# Changing a minibinder against a bacterial YgiT-type zinc finger domain-containing protein

Target sequence: MKKICNFCGNKNFRERYVQYIYKHDDQFLVVNNVPCEECEYCGEQYFKADVLKKIEKDFGDIYLSGKRAKKEIKVPVEEFVEI

Starting binder: QTILDRIEDEIRRQRPELRNIHIEYVAQSAQALQHYGVTRPVTIYVEDENGNYYRVTMLVRIEREGSGYRVYIYIYDIRRIN

In silico complex, binder last:
């Protein structure tokens, strides 16, 4: 059964691969090429539960179980009161 | 146990008629599930054992509890979509 877009009611979706940023306990995991289905009318994106569960597990593998990420990036951090 | 597993458990506890459902899709608001202590609207799509699909609209808040987490949900709409 196909889902209906929550915002606009459209039934037509396209497959997209997007960057997903997972944040937990002030730690971040960037996951590229995450599959989702995007409403063709309004752009609302829907992620399968098994996709999101894989990301959460990978986060735990990296931050709790010593798995090395494939790549790391530097992320600037600012304090609002100093900018 | 993932946050989505815990949400499933809580839905099944609050709505026994849905005890055999599983989450199939989560709307893009799924990133809101990553913020503790804040209540966020979440829309999910679940399928039951008979192939019925439901859109479930709820408010979700996730709290730290010891070394784990506690999930609070308020379901304000369930609509069969097939």
């Amino acid at each position: 059964m196909k889902k209906i877009c929550n915002f606009c009611g459209n039934k037509n979706f396209r497959e997209r691969y997007v960057q997903y940023i997972y944040k937990h306990d002030d730690q971040f995991l960037v996951v590229n090429n995450v599959p989702c289905e995007e409403c063709e009318y309004c752009g609302e994106q829907y992620f399968k539960a098994d996709v999101l569960k894989k990301i959460e597990k990978d986060f735990g593998d990296i931050y709790l179980s010593g798995k090395r990420a494939k790549k790391e990036i530097k992320v600037p951090v600012e304090e609002f009161v100093e900018i | 146990q993932t946050i989505l597993d815990r949400i499933e458990d809580e839905i099944r506890r609050q709505r026994p008629e849905l005890r055999n459902i599983h989450i199939e899709y989560v709307a893009q608001s799924a990133q809101a599930l990553q913020h503790y202590g804040v209540t966020r609207p979440v829309t999910i799509y679940v399928e039951d054992e008979n192939g019925n699909y439901y859109r479930v609209t709820m408010l979700v808040r996730i709290e730290r509890e010891g070394s784990g987490y506690r999930v609070y949900i308020y379901i304000y709409d369930i609509r069969r979509i097939n």

All structures here are computer models, and every effect on binding is predicted from them rather than measured.

## Candidate 1

Changing binder valine 26 to proline gives a design predicted to bind far better. Val26, in the first strand, made a backbone hydrogen bond with the target's Phe47 and touched its Leu52. Proline has no backbone NH to donate, and rests against target Tyr46 instead.

The bond to Phe47 passes to binder Tyr25, binder Glu24 loses its backbone bond to target Ala49, and binder Glu8 gains a salt bridge with target Lys53. Proline seems to shift the strand pairing by one residue into a more favorable fit. This candidate becomes the running best.

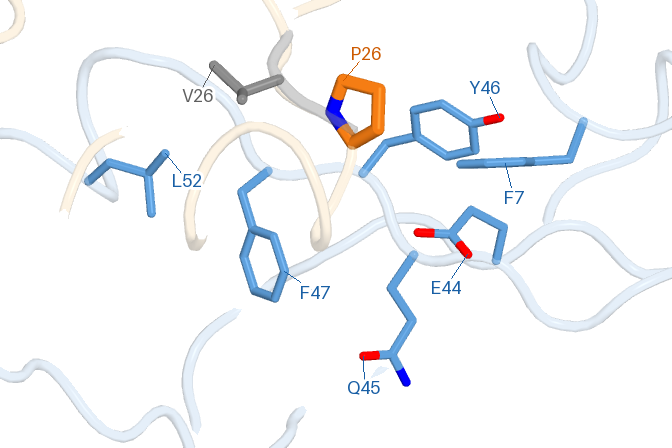
Valine 26 to proline near target Tyr46, Phe47 and Leu52, with the old side chain gray, the new one orange and target residues blue. In every panel, a dashed line is a polar contact in that particular model; the text counts only contacts that most of the models share.

## Candidate 2

Tyrosine 25 to arginine, alanine 30 to serine and asparagine 82 to serine together score far below the running best. The model cannot place this binder reliably, so its new contacts are unknown. Binder Tyr25 and Ala30 both lay against target Leu52, and Asn82 touched target Met1. Charged or polar groups may suit the greasy Leu52 patch poorly, but no single change can be blamed.

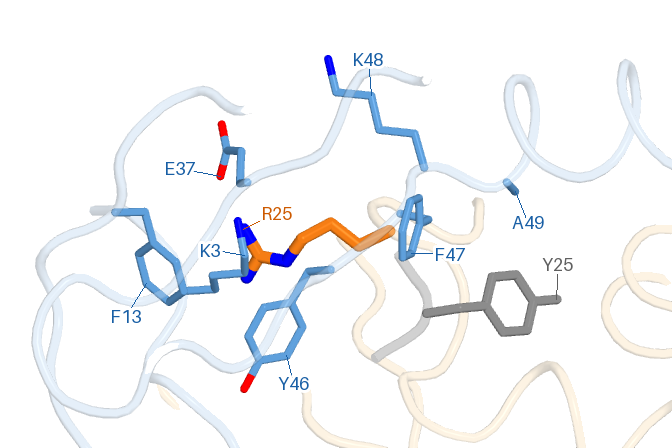
Tyrosine 25 to arginine, overlaid on the earlier pose, near target Phe47, Lys48 and Ala49.

## Candidate 3

With leucine 4 to isoleucine, tyrosine 25 to phenylalanine and glutamine 34 to methionine, the binder is predicted to bind better. Ile4, in the first helix, adds target Ala49 to the existing contacts with Leu52 and Lys53. Phe25 keeps the tyrosine's contacts without its hydroxyl. In the second helix, Met34 trades hydrogen bonds to target Tyr20 and Lys23 for packing across Tyr20, Tyr22 and Lys23.

Better nonpolar contact plausibly explains the gain, though the credit cannot be divided. All three changes are carried forward.

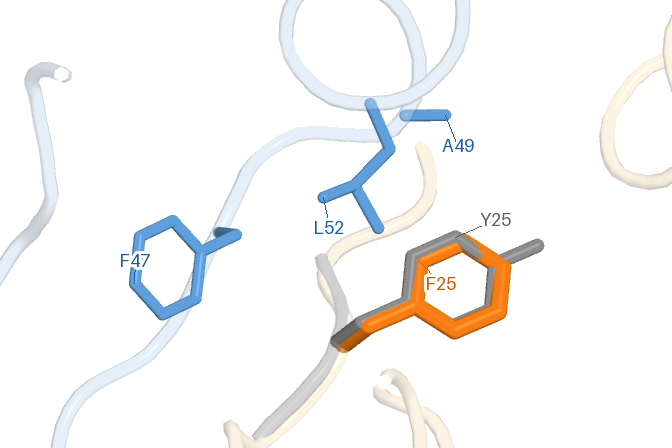
Tyrosine 25 to phenylalanine beside target Phe47, Ala49 and Leu52.

## Candidate 4

Predicted binding is far worse after glutamate 8 to histidine, alanine 30 to asparagine and tyrosine 36 to arginine. No dependable pose emerges. The original residues supplied, respectively, a salt bridge to target Lys53, a small nonpolar contact with Leu52 and a hydrogen bond to His24. Disturbing any of these could contribute.

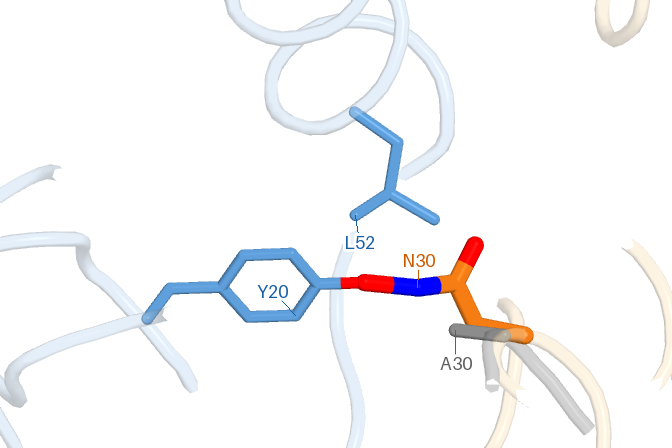
Alanine 30 to asparagine near target Tyr20 and Leu52.

## Candidate 5

This candidate combines phenylalanine 25 to valine, glutamine 31 to tyrosine and tyrosine 36 to aspartate, and scores below the running best. Val25 keeps the backbone bond to target Phe47 but no longer reaches Ala49. Tyr31 finds no lasting partner where glutamine only grazed the target. Asp36 gives up the contacts with target His24 and puts a negative charge near target Asp25. Lost packing and repulsion are both plausible costs.

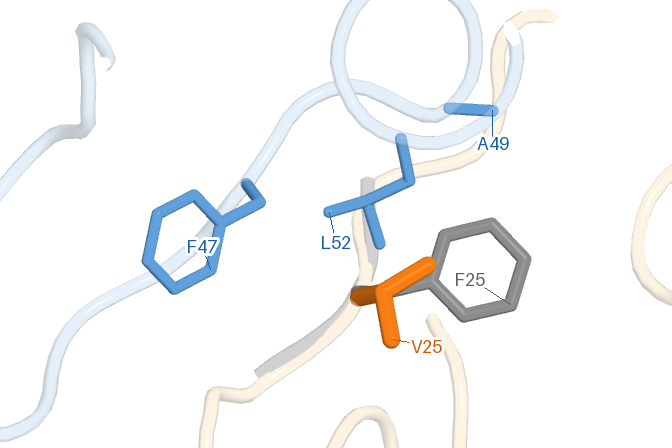
Phenylalanine 25 to valine beside target Phe47, Ala49 and Leu52.

## Candidate 6

Threonine 2 to tyrosine, alone, is predicted to bind worse. Near the binder's N terminus, Thr2 sat against target Lys53 and Glu56, whereas the ring lies against Glu56 and Lys57. The bulkier residue may fit this charged helix surface less well.

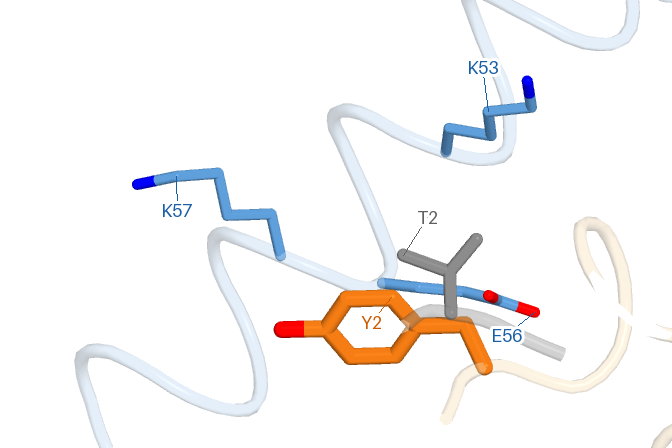
Threonine 2 to tyrosine beside target Lys53, Glu56 and Lys57.

## Candidate 7

Aspartate 5 to glutamate with glutamate 24 to proline falls far below the running best, and the model finds no convincing complex. Binder Asp5 and Glu24 formed salt bridges with target Lys53 and Lys3, respectively. The first change preserves charge, so proline is the likelier suspect: it may distort the strand between two residues that bond to the target's backbone. Neither change is tried alone.

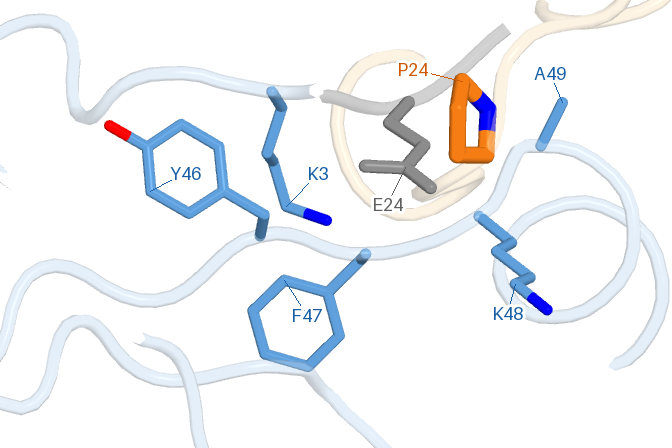
Glutamate 24 to proline, overlaid on the earlier pose, near target Lys3, Phe47 and Lys48.

## Candidate 8

Tyrosine 45 to glutamine and glutamate 47 to threonine leave predicted binding about the same. In the binder's second strand, Gln45 retains a hydrogen bond to target Asn6 and adds one to the backbone of Ile4, perhaps offsetting the ring's lost packing on Tyr46. Binder position 47 has no stable contact either way. The pair is not kept.

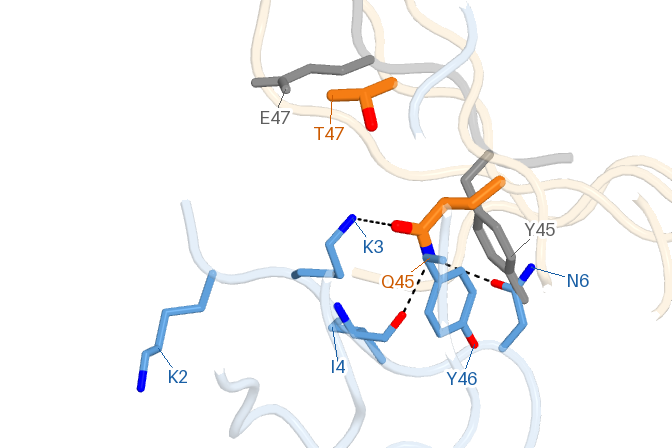
Tyrosine 45 to glutamine and glutamate 47 to threonine near target Lys3, Ile4, Asn6 and Tyr46.

## Candidate 9

Histidine 35 to tyrosine scores level with the running best. Neither side chain at this binder loop position consistently touches the target, which probably explains the indifference. Histidine stays.

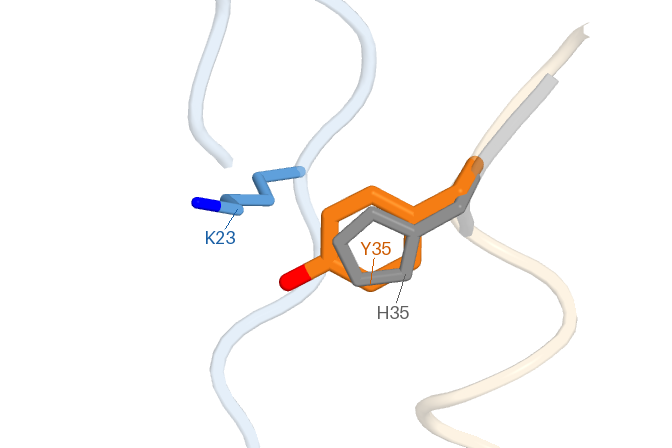
Histidine 35 to tyrosine near target Lys23.

## Candidate 10

A binder with isoleucine 23 changed to histidine is predicted to bind worse. Its backbone bond to target Ala49 survives, so the contacts do not explain the drop. Isoleucine's preference for strands, or its packing within the binder, may matter.

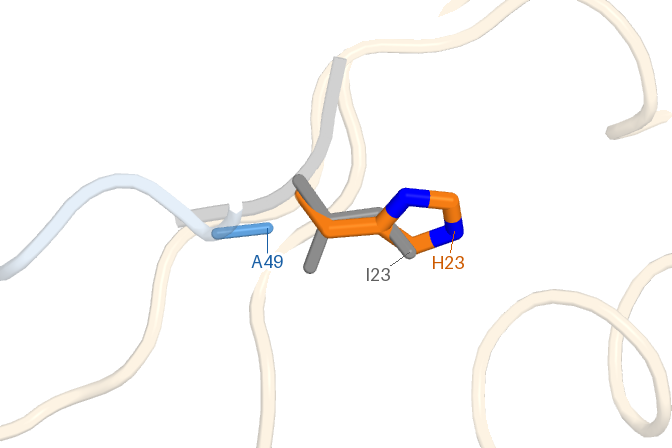
Isoleucine 23 to histidine beside target Ala49.

## Candidate 11

Changing proline 26 back to valine scores far below the running best. The binder shifts: Val26 reclaims the bond to target Phe47, the bond to target Ala49 moves from binder Ile23 to Glu24, and binder Glu8 loses its salt bridge with target Lys53. This mirrors the first candidate and supports the inference that proline sets the strand alignment.

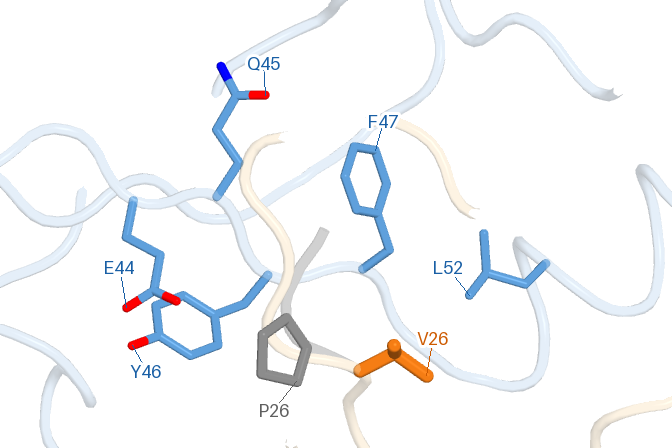
Proline 26 to valine near target Tyr46, Phe47 and Leu52.

## Candidate 12

Together, glutamate 24 to aspartate, methionine 34 to leucine and isoleucine 81 to phenylalanine are predicted to bind worse. Asp24 adds a salt bridge with target Lys48 to the one with Lys3, and Phe81 makes fuller contact with target Ile4. Leu34, however, keeps only target Tyr22 of methionine's partners. Losing that flexible reach may outweigh the additions.

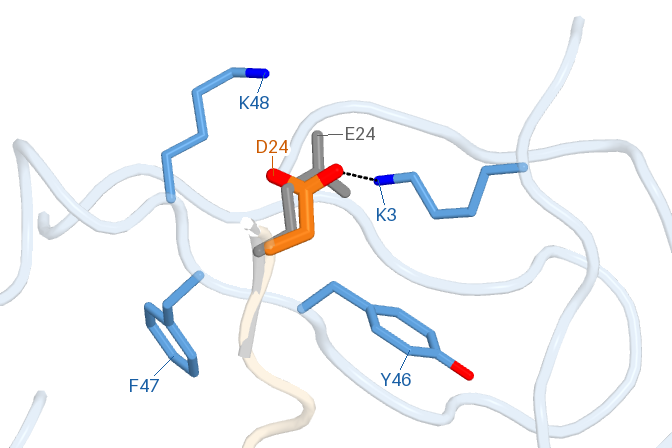
Glutamate 24 to aspartate beside target Lys3 and Lys48.

## Candidate 13

Glutamate 8 to aspartate, alanine 27 to valine and glutamate 47 to aspartate put this candidate far below the running best. The shorter Asp8 loses the salt bridge to target Lys53. Val27 keeps alanine's contacts with target Gln45 and Phe47, though branched valine is less suited to a helix. Asp47 merely brushes target Met1. The broken bridge is a plausible cause, but is not isolated.

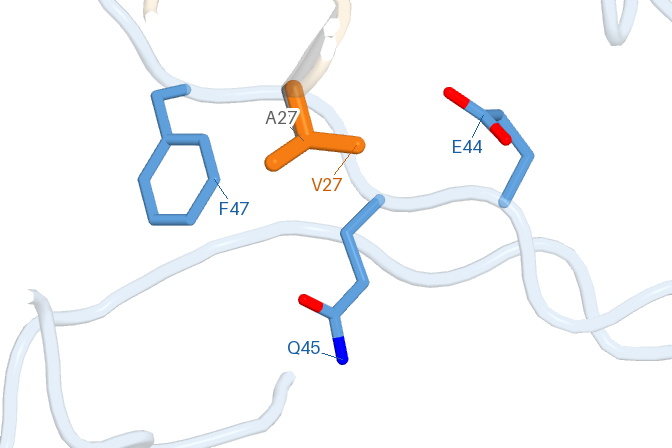
Alanine 27 to valine near target Glu44, Gln45 and Phe47.

## Candidate 14

Predicted binding is essentially unchanged by aspartate 5 to serine with glycine 51 to alanine. Ser5 gives up a salt bridge to target Lys53, while binder position 51 stays out of contact. The bridge may be dispensable because binder Glu8 pairs with the same lysine. Neither change is adopted.

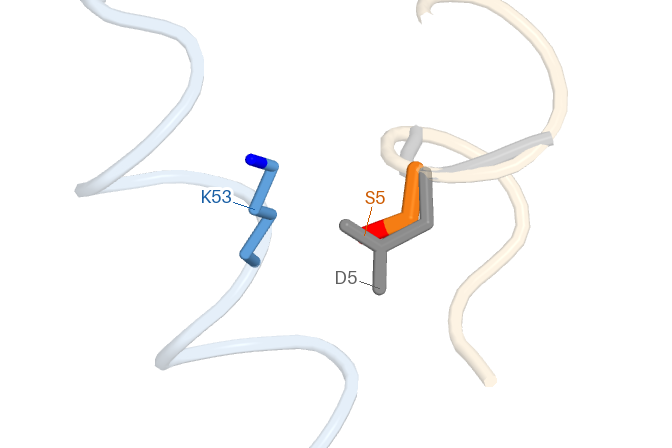
Aspartate 5 to serine beside target Lys53.

## Candidate 15

Glutamate 24 to tyrosine and tyrosine 53 to leucine lift the binder above the running best. Glu24 paired with target Lys3 but also sat near the target's negative Glu37. Tyr24 sheds both interactions and lies against target Met1 and Lys48. Leu53, in the third strand, maintains contact with target Lys3. Relieved repulsion and added packing could explain the gain, though either change may contribute. Both are carried forward.

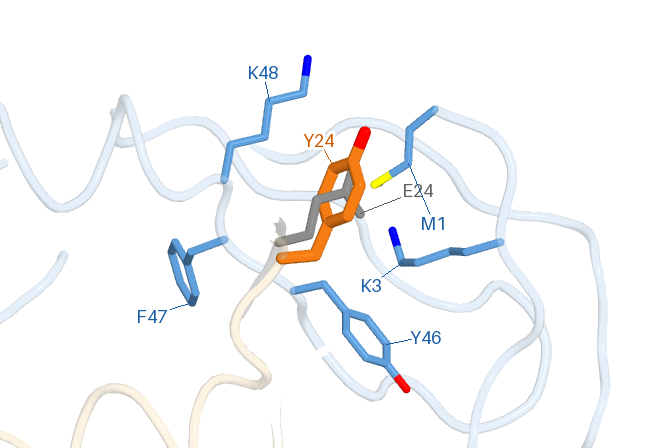
Glutamate 24 to tyrosine near target Met1, Lys3 and Lys48.

## Candidate 16

Methionine 34 to alanine with arginine 64 to glutamine is predicted to bind far worse. Met34 spanned target Tyr20, Tyr22, Lys23 and His24, while alanine touches only Lys23. Neutral Gln64, in the third strand, loses the salt bridge to target Asp25. Both changes probably loosen the hold on this region.

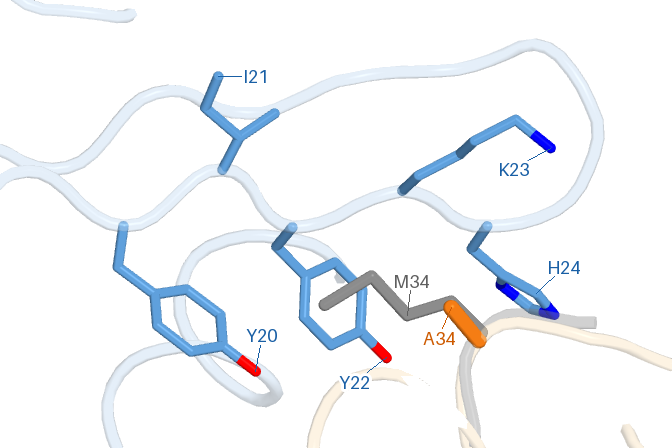
Methionine 34 to alanine beside target Tyr20, Tyr22, Lys23 and His24.

## The best design and what the target favors

Candidate 15 is the best overall and is predicted to bind far better than the start. It carries Ile4, Tyr24, Phe25, Pro26, Met34 and Leu53.

Final binder: QTIIDRIEDEIRRQRPELRNIHIYFPAQSAQALMHYGVTRPVTIYVEDENGNLYRVTMLVRIEREGSGYRVYIYIYDIRRIN

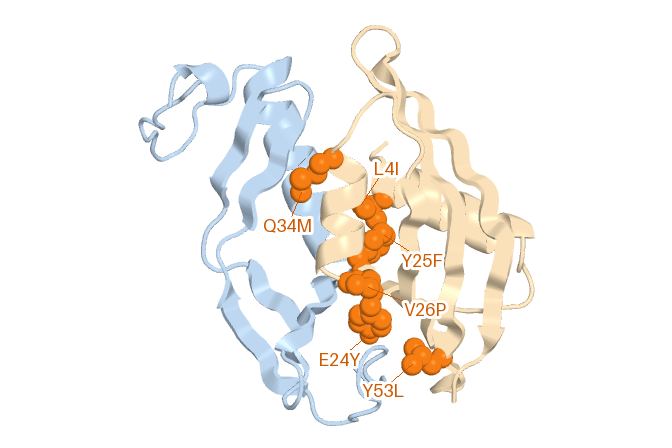
The final complex, with the target pale blue, the binder pale orange and side chains that differ from the start as orange spheres.

Most clearly, the predictions favor proline at binder position 26, with the backbones of binder residues 23, 25 and 27 bonded to target Ala49, Phe47 and Gln45. Single changes also favor isoleucine over histidine at 23 and threonine over tyrosine at 2.

The remaining preferences rest on grouped changes. Around target Leu52, the predictions favor nonpolar binder residues: Ile4, Phe25 and a small Ala30. They favor a long, flexible Met34 across target Tyr20 to His24, and Tyr24 with Leu53 near the target's N terminus. Binder Glu8 should keep its reach to target Lys53, Tyr36 its hydrogen bond to target His24, and Arg64 its salt bridge to target Asp25. Binder positions 5, 35, 45, 47 and 51 appear more tolerant.

The models argue against proline at binder position 24, charged or polar replacements facing target Leu52, shorter side chains at binder positions 8 and 34, and negative charge beside target Asp25.